Scientist: The target is gp41, a protein of the Mu-like prophage FluMu, and the binder is an antibody Fv.

Target sequence: MKTRLKLGVLYNGTLHHDVLVKILTVGGECQAAEVISDLGLSDKETLSTAEQMLVDLAYLAQQVEFDGIPREAVTPAYLLDNLATDDYVLINNEINQLRKKRMGVSEDQETANEA

Starting design: VH: EVQLVESGGGLVQPGGSLRLSCAASGFSFIYYTMNWVRQAPGKGLEWVGEIQNEYANYTTHYAESVKGRFTISRDDSKNSLYLQMNSLKTEDTAVYYCARTSLRFGGLFAEEQKMNPWGQGTTVTVSS VL: DIVMTQTPLSLSVTPGQPASISCKSSQSLPVYYRYTSFNWVLQKPGQSPQRLIYEVSNRDSGVPDRFSGSGSGTDFTLKISRVEAEDVGVYYCMQSDDGLTFGQGTKLEIK

Here is the predicted structure of the unmutated complex.
């Protein structure tokens, strides 16, 4: 699901506003788990707020693609440094709407009948 | 400290109208989906409806029992949630609570999300 | 529509003894990598609801560690390792993924 960020993210001097939001796949979960392990966070019983944010961003990174930014550049650290709070909330809301839309195929049918 | 304070309850006749308010403080209200929940005397908790945040275009959803009669709104500049109740029935007699839905992306908001998401309630009595 | 079914609906416990409350959802609750929007709420006599547990097993600030939550899919459990007099009230399970849906409540009393 394509959407447009309010503030955008900066990469190599260029501001990027266009983001593709996608469903988290099993492969994405595995990739996020590897990133979390590489950060040393997979075995900790208690995470600081910043560490929890890095975990959440590891999963978010698997659910977004930015036009003009290589996939390997979209790391938890990059997102932590470049994704504004408003855009973080926007992306997460789009993920939730995408999930609901896919679960609600009959809702699309129902809406068409009412129109 | 998270606080949700409901007001505007009272006694009203069937067919009447009433407007409830919920004042929020101590958390980032504008990012949360907010809910109304009610509890009839001696009964369990019943969801009334929700209003989502600006990023979800303030979308509302309602329990079937109140659709078409109740309207939820919010004013993010005042950190306030509202419930407009029209065509009230005796079955609407309850304590009404406002409640905050937890964020699924909660790392940034982790500390405030550990705080109780419930208000204290305001009583609505619908009787002749 | 999701239905949340609690068992038992009433529980009478001697102080110091354990208690367990079960909640079954009519549909499997979605999991976001490690988060499931499932909660336990306590309403003490004469009080407003207060949340005990969010995301299946996380205690709210100030909730004693004798309360623990577990479960996945359709089956969720609240355990109290040693019931105290202050634990009396009605316990509700609640899903919060799509609106809010409550179980019928479990009334816990001291025997």
């Amino acid at each position: 699901m394509k959407t447009r960020l309010k503030l955008g993210v900066l990469y190599n001097g260029t501001l990027h506003h266009d983001v593709l939001v996608k469903i988290l796949t099993v492969g994405g979960e595995c990739q996020a788990a590897e990133v979390i392990s590489d950060l040393g966070l997979s075995d900790k019983e208690t995470l600081s707020t910043a560490e929890q944010m890095l975990v959440d961003l590891a999963y978010l990174a698997q659910q977004v693609e930015f036009d003009g930014i290589p996939r390997e550049a979209v790391t938890p650290a990059y997102l932590l440094d470049n994704l504004a709070t408003d855009d973080y909330v926007l992306i997460n809301n789009e993920i939730n709407q995408l999930r609901k839309k896919r679960m609600g195929v009959s809702e699309d049918q129902e809406t068409a009948n009412e129109a | 400290e998270v606080q949700l304070v409901e007001s505007g309850g009272g006694l009203v006749q069937p067919g009447g109208s009433l407007r409830l308010s919920c004042a929020a403080s101590g958390f980032s209200f504008i990012y949360y989906t907010m809910n109304w929940v009610r509890q009839a005397p001696g009964k369990g908790l019943e969801w009334v409806g929700e209003i989502q945040n600006e990023y979800a275009n303030y979308t509302t959803h309602y329990a079937e029992s109140v659709k078409g009669r109740f309207t939820i709104s919010r004013d993010d500049s005042k950190n306030s949630l509202y419930l407009q109740m029209n065509s009230l029935k005796t079955e609407d007699t309850a304590v009404y609570y406002c409640a905050r839905t937890s964020l699924r992306f909660g790392g940034l908001f982790a500390e405030e999300q550990k705080m109780n998401p419930w208000g204290q309630g305001t009583t609505v009595t619908v009787s002749s | 529509d999701i239905v949340m079914t609690q068992t038992p609906l009433s529980l009478s416990v001697t102080p110091g003894q354990p208690a367990s409350i079960s909640c079954k959802s009519s549909q499997s609750l979605p999991v976001y990598y490690r988060y499931t929007s499932f909660n336990w709420v306590l309403q003490k006599p004469g009080q407003s609801p207060q949340r005990l547990i969010y995301e299946v097993s996380n205690r709210d600030s100030g909730v004693p560690d004798r309360f623990s939550g577990s479960g996945s899919g359709t089956d969720f459990t609240l355990k109290i390792s040693r019931v105290e007099a202050e634990d009396v009230g009605v316990y509700y399970c609640m899903q919060s993924d799509d609106g809010l849906t409550f179980g019928q409540g479990t009334k816990l009393e001291i025997k």

What is the site like?

Colleague: It is mostly helical, mixing hydrophobic patches with polar and charged residues. Every structure and binding outcome here is a prediction, with no affinity measurement behind it. HC and LC mark the binder's heavy and light chains, each numbered sequentially.

Initially, HC Y31 and Y55 cover target V89 and hydrogen bond to target D86. In CDR-H3, HC F105 and L108 lie against target Y88. In CDR-L1, LC Y32 meets target I95 and R99.

Scientist: Each mutant builds on the best design so far, the template. What happens with HC E54R, LC R34N and LC Y35E?

Colleague: Predicted binding is greatly reduced. In the template, HC E54 forms a salt bridge with target K6, LC Y35 hydrogen bonds to target Q52 and D56, and LC R34 makes only glancing contact. The mutant cannot be placed reliably, so its contacts are unknown. Arginine near target K6 and glutamate near target D56 could both cause repulsion.

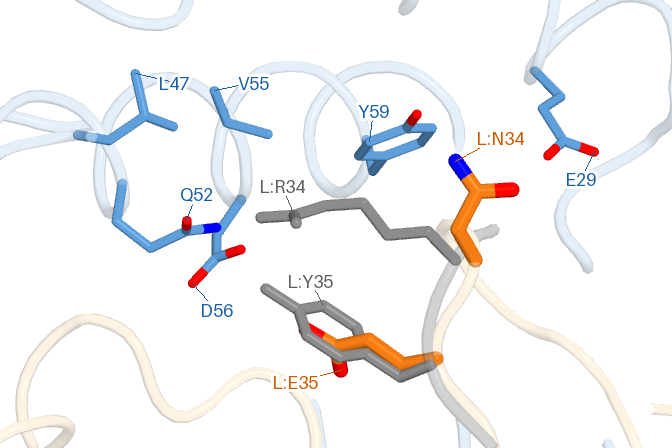
LC Y35E and R34N near target Q52, V55 and D56, with old side chains gray, new ones orange and target residues blue. Here and below, any dashes link polar atoms that lie close in one sampled model; the discussion ignores those that don't recur across predictions.

Scientist: What about HC R104T?

Colleague: Predicted binding is essentially unchanged, and the starting design remains the template. Arginine's hydrogen bond to target N96 disappears and threonine finds no lasting partner, suggesting that this bond is dispensable.

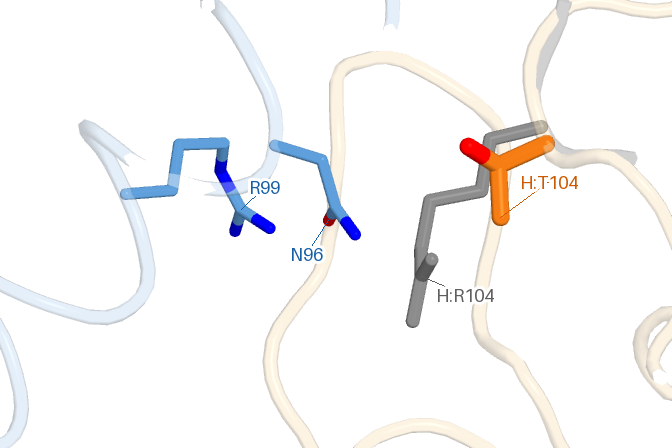
HC R104T beside target N96 and R99.

Scientist: And HC R104T together with HC G106S and G107S?

Colleague: Predicted binding is improved, and this becomes the template. HC G107 reached target D56 through its backbone; serine also hydrogen bonds there while adding packing against target Q52 and M53. HC T104 and S106 only brush the target. Since the threonine alone was neutral, the serines plausibly contribute, perhaps by filling space and restraining a flexible loop.

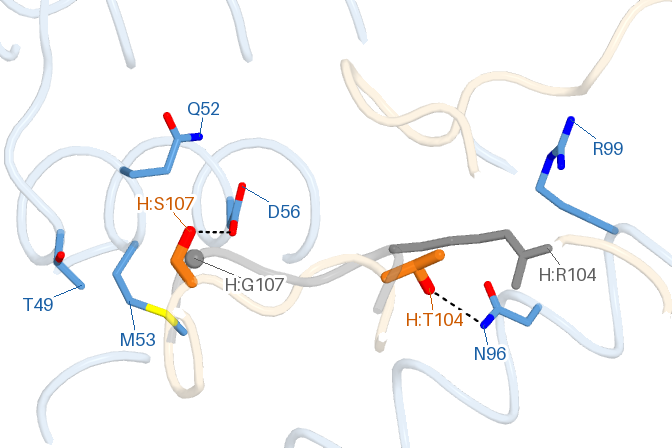
HC G107S and R104T with target Q52, M53, D56 and N96.

Scientist: How do HC N57Q, HC F105S and LC R34Y fare?

Colleague: Together they are expected to hurt. HC F105 rested on target N92 and I95, with a backbone hydrogen bond to target Y88; serine merely grazes target D56. LC Y34 gains packing on target Y59, and HC position 57 stays unengaged. Losing the phenyl ring is a likely cause, though it is not isolated.

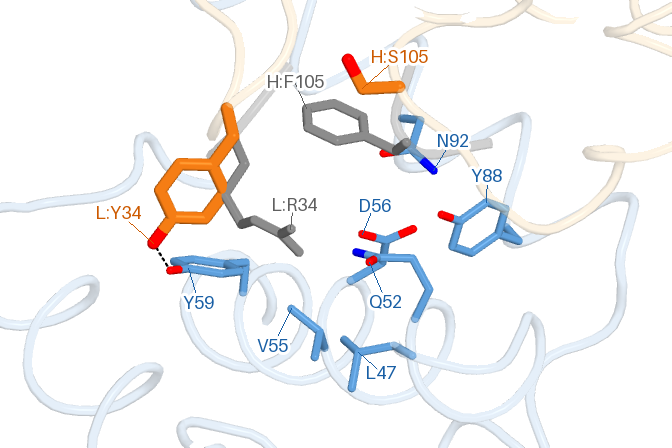
HC F105S and LC R34Y among target D56, Y59, Y88 and N92.

Scientist: What of HC S106G and S107G with LC P30L?

Colleague: This leaves predicted binding about the same, so the serines stay. The glycines skim the target, the binder shifts, and LC Y35 loses its hydrogen bond to target D56. However, LC L30 gains a backbone hydrogen bond to target R99 that proline lacked, and LC Y32 reaches target I95. These gains may offset the losses.

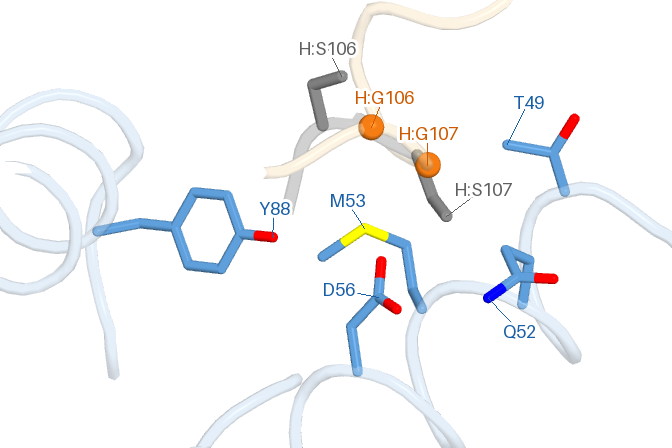
HC S107G and S106G near target Q52, M53, D56 and Y88.

Scientist: And HC S107A alone?

Colleague: Predicted binding is effectively unchanged, and the template stands. Alanine keeps the packing on target Q52 and M53 but loses the hydrogen bond to target D56. In the shifted complex, LC Y33 bonds to that aspartate, possibly compensating for the missing hydroxyl.

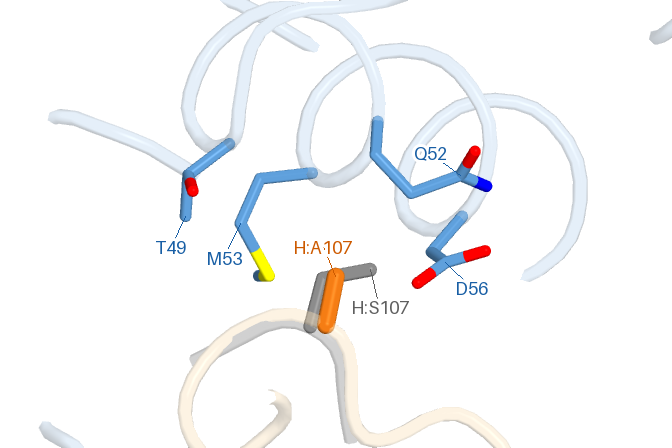
HC S107A beside target Q52, M53 and D56.

Scientist: What does HC S107K do?

Colleague: The mutant is expected to be a weaker binder. Lysine retains contact with target Q52 and bonds to target D56 through its backbone, but loses target M53. The binder moves, and even a new salt bridge from LC D97 to target R99 does not rescue it. A long side chain may fit poorly here, despite the nearby acid.

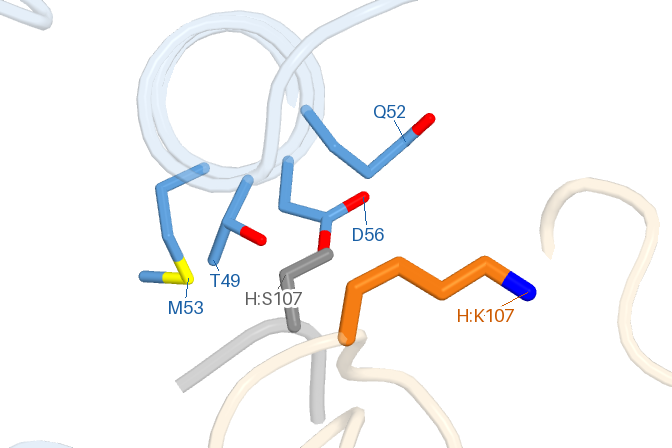
HC S107K beside target Q52, M53 and D56.

Scientist: How about LC D60A?

Colleague: It is expected to help, and it joins the template. This CDR-L2 position has no persistent target contact before or after. Elsewhere, LC Y32 gains packing on target Q63 and I95 and a hydrogen bond to that glutamine. The effect seems indirect, and the contacts do not show how it arises.

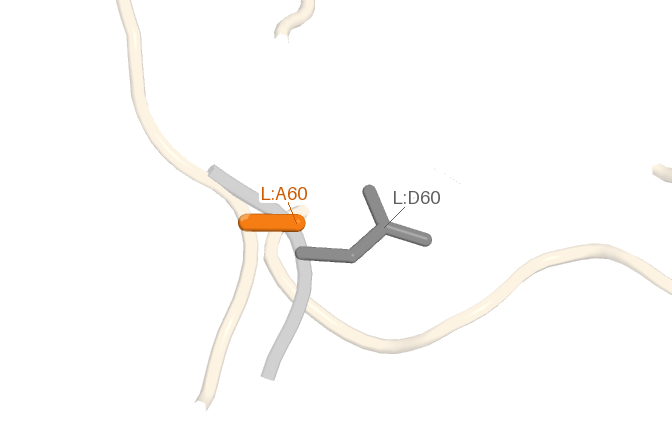
LC D60A, with no target residue close enough to draw.

Scientist: What follows from HC Y31Q, HC Y55F and LC Y32N?

Colleague: Predicted binding is sharply reduced, with no dependable placement for the mutant. Both HC tyrosines hydrogen bonded to target D86 and covered target V89, while LC Y32 spanned target L24, Q63, I95 and R99. Two rings and the third tyrosine's hydroxyl go at once, so no single replacement can be blamed.

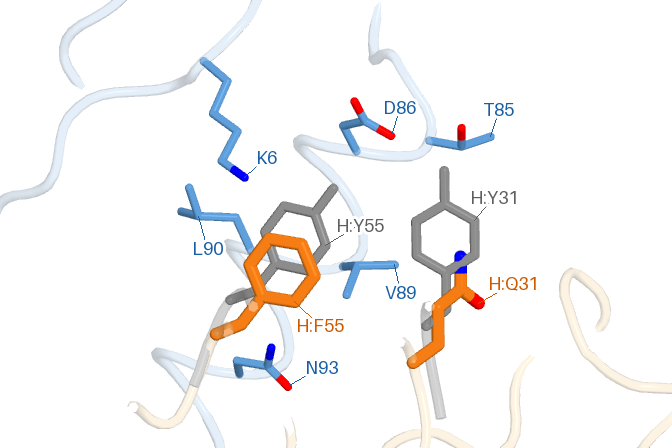
HC Y55F and Y31Q near target T85, D86, V89 and L90.

Scientist: And HC Y31N by itself?

Colleague: That replacement is expected to hurt. The CDR-H1 tyrosine lay across target T85, D86 and V89 and hydrogen bonded to the aspartate, whereas asparagine hardly reaches the valine. HC Y55 also loses hold of target D86. Asparagine can form hydrogen bonds, but apparently lacks the necessary reach and surface.

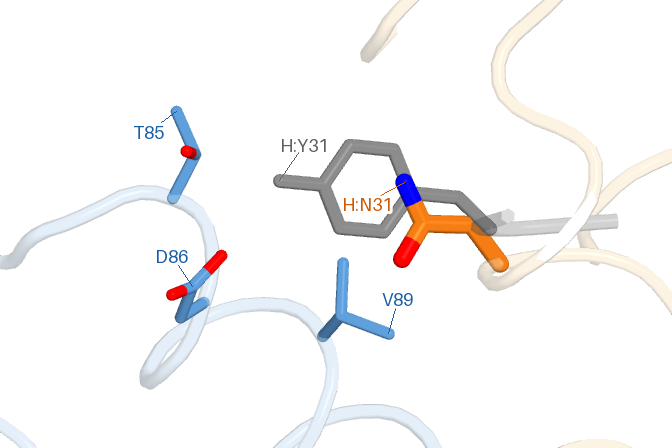
HC Y31N with target T85, D86 and V89.

Scientist: What happens with LC D98N?

Colleague: No real change in binding is predicted, so aspartate stays. This CDR-L3 residue trades a faint contact with target V105 for one with target K100. Its charge seems to matter little at this edge.

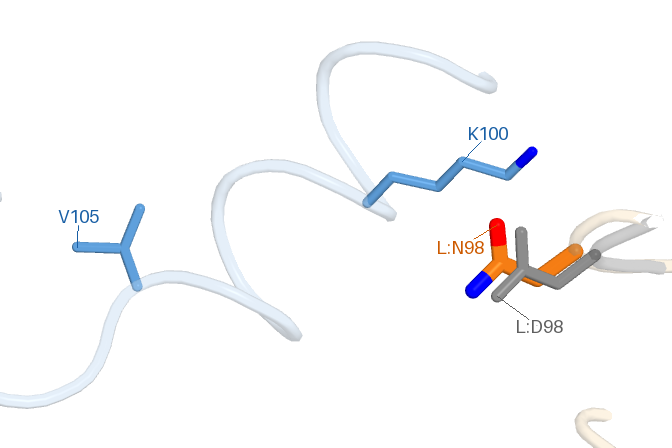
LC D98N near target K100 and V105.

Scientist: How does HC Y31D fare?

Colleague: It is expected to be a much weaker binder. Aspartate still meets target V89, but the tyrosine's contacts with target T85 and D86 vanish, and HC Y55 again loses target D86. Bringing a negative charge toward that acidic residue may explain why the penalty exceeds asparagine's.

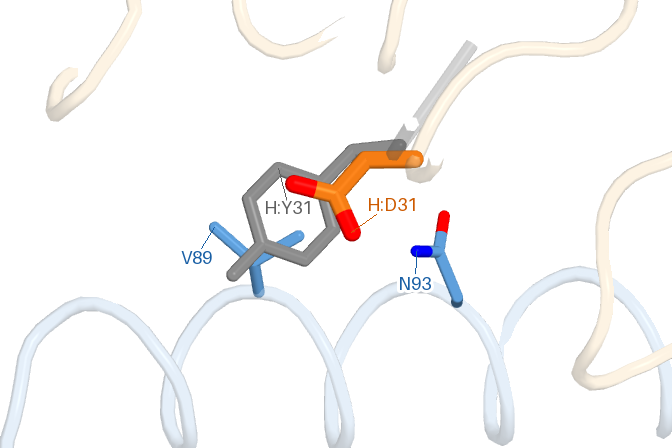
HC Y31D near target V89 and N93, with the old binder laid onto the new pose.

Scientist: And HC T59S?

Colleague: Predicted binding is practically unchanged, and threonine stays. Neither side chain at this CDR-H2 position engages the target consistently, which fits the small consequence of removing a methyl group.

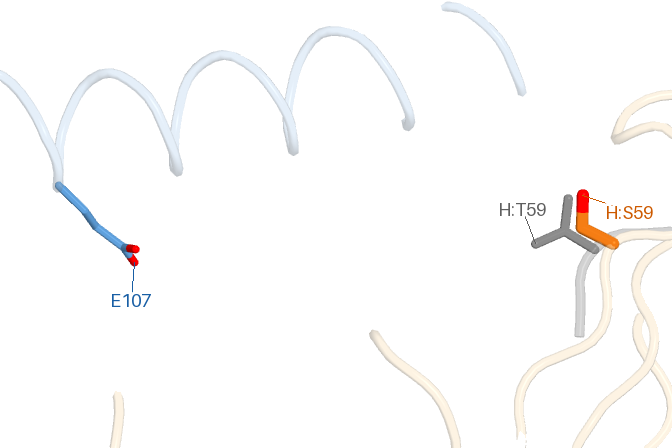
HC T59S with target E107.

Scientist: What about HC Y31P, HC T104Y and LC P30L?

Colleague: They are expected to hurt considerably. HC P31 keeps none of the tyrosine's contacts, HC position 104 moves from target N96 to N92, and LC position 30 exchanges packing on target M103 for a light touch on target R99. The binder shifts, and LC Y32 loses target Q63. Removing HC Y31 probably contributes, given its single replacements.

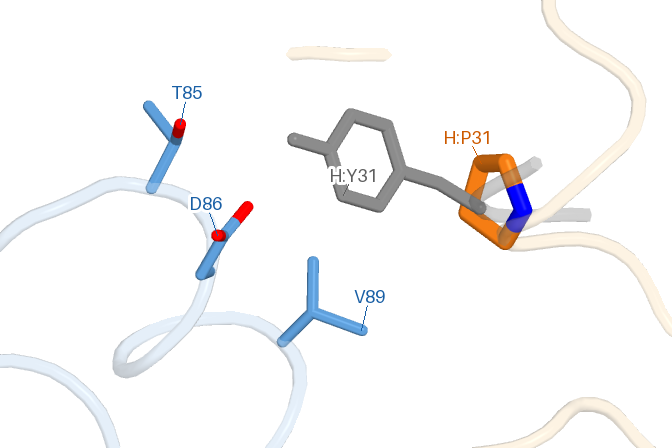
HC Y31P beside target T85, D86 and V89.

Scientist: And HC Q52H, N53I and S107Q?

Colleague: Predicted binding is greatly reduced. HC positions 52 and 53 make marginal contact at most, before and after. HC Q107 leans on target Q52 and keeps the backbone hydrogen bond to target D56, but loses serine's side-chain bond. Packing on target M103 and Q63 also suffers. Crowding at HC position 107 would fit the lysine result, although the other replacements may share responsibility.

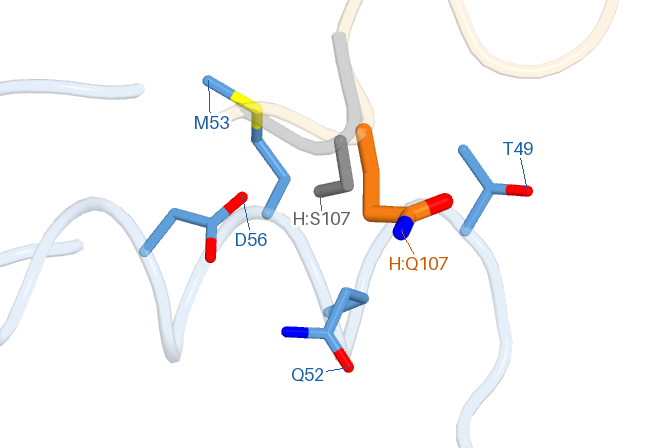
HC S107Q near target Q52, M53 and D56.

Scientist: What does HC Y55Q do?

Colleague: The mutant is expected to be a stronger binder and becomes the template. Glutamine preserves this CDR-H2 position's packing on target V89 and L90, while giving up tyrosine's contacts with target K6, D86 and N93. The salt bridge from HC E54 to target K6 goes too. These losses do not explain the improvement, but suggest that a ring is unnecessary here.

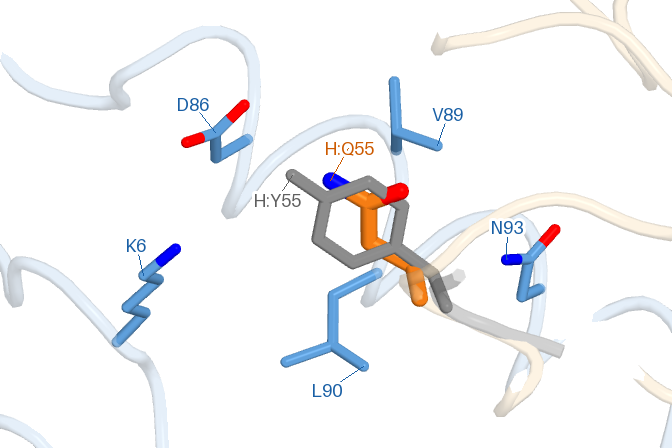
HC Y55Q among target K6, D86, V89, L90 and N93.

Scientist: How about HC S106F, HC L108I and LC D97E?

Colleague: Predicted binding is markedly reduced, so the template stays. HC S106 hydrogen bonded to target Y88; phenylalanine instead lies against target V89 and N92. HC I108 keeps leucine's contact with target Y88 but loses target M53. LC E97 loses aspartate's salt bridge to target R99 and backbone hydrogen bond to target K100. The binder shifts, perhaps to accommodate the ring, though the three effects cannot be separated.

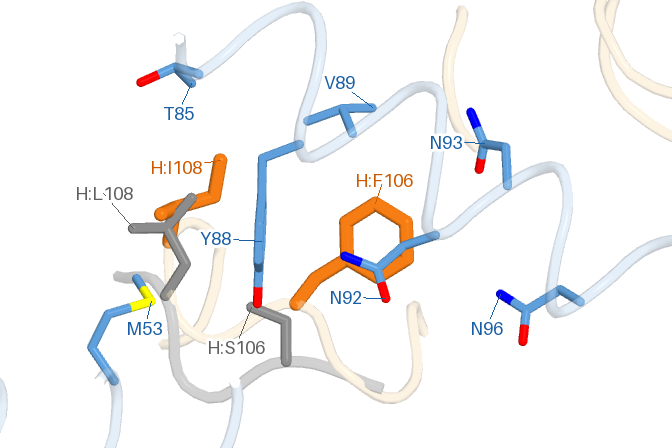
HC S106F and L108I with target M53, Y88, V89 and N92.

Scientist: Which design comes out best overall?

Colleague: The one carrying HC Y55Q, R104T, G106S and G107S with LC D60A. It is expected to be a much stronger binder than the start, with moderate confidence in its modelled interface.

Final design: VH: EVQLVESGGGLVQPGGSLRLSCAASGFSFIYYTMNWVRQAPGKGLEWVGEIQNEQANYTTHYAESVKGRFTISRDDSKNSLYLQMNSLKTEDTAVYYCARTSLTFSSLFAEEQKMNPWGQGTTVTVSS VL: DIVMTQTPLSLSVTPGQPASISCKSSQSLPVYYRYTSFNWVLQKPGQSPQRLIYEVSNRASGVPDRFSGSGSGTDFTLKISRVEAEDVGVYYCMQSDDGLTFGQGTKLEIK

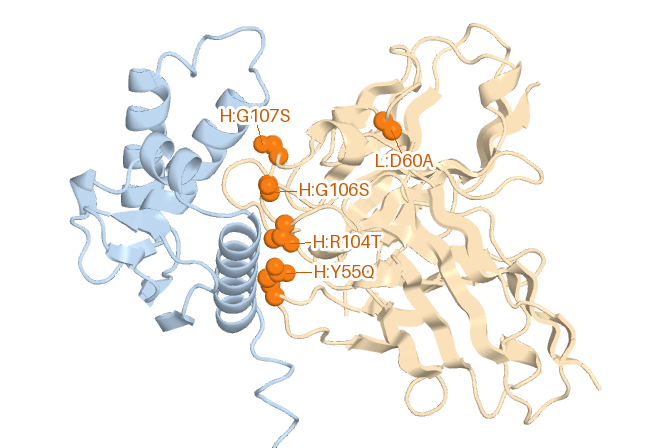
The whole final complex, target pale blue and binder pale orange, with side chains that differ from the start as orange spheres.

Scientist: So what does this target want from a binder?

Colleague: The predictions most clearly favor tyrosine at HC position 31, covering target T85 and V89 while hydrogen bonding to target D86. At HC position 55, they prefer glutamine to tyrosine against target V89 and L90. Beside target Q52 and D56, they favor a small residue at HC position 107, either serine or alanine. Alanine is also preferred to aspartate at LC position 60, outside the contact surface.

Other preferences are less certain because they rest on combined replacements. HC S106 and L108 hold target Y88, the rings of HC F105 and LC Y32 cover target I95 and R99, LC Y35 hydrogen bonds to target D56, and LC D97 pairs with target R99.

The predictions argue against stripping those rings, putting long side chains at HC position 107 and, probably, bringing acids toward target D86 or D56. They favor side chains that fit their local space, even when that means fewer contacts.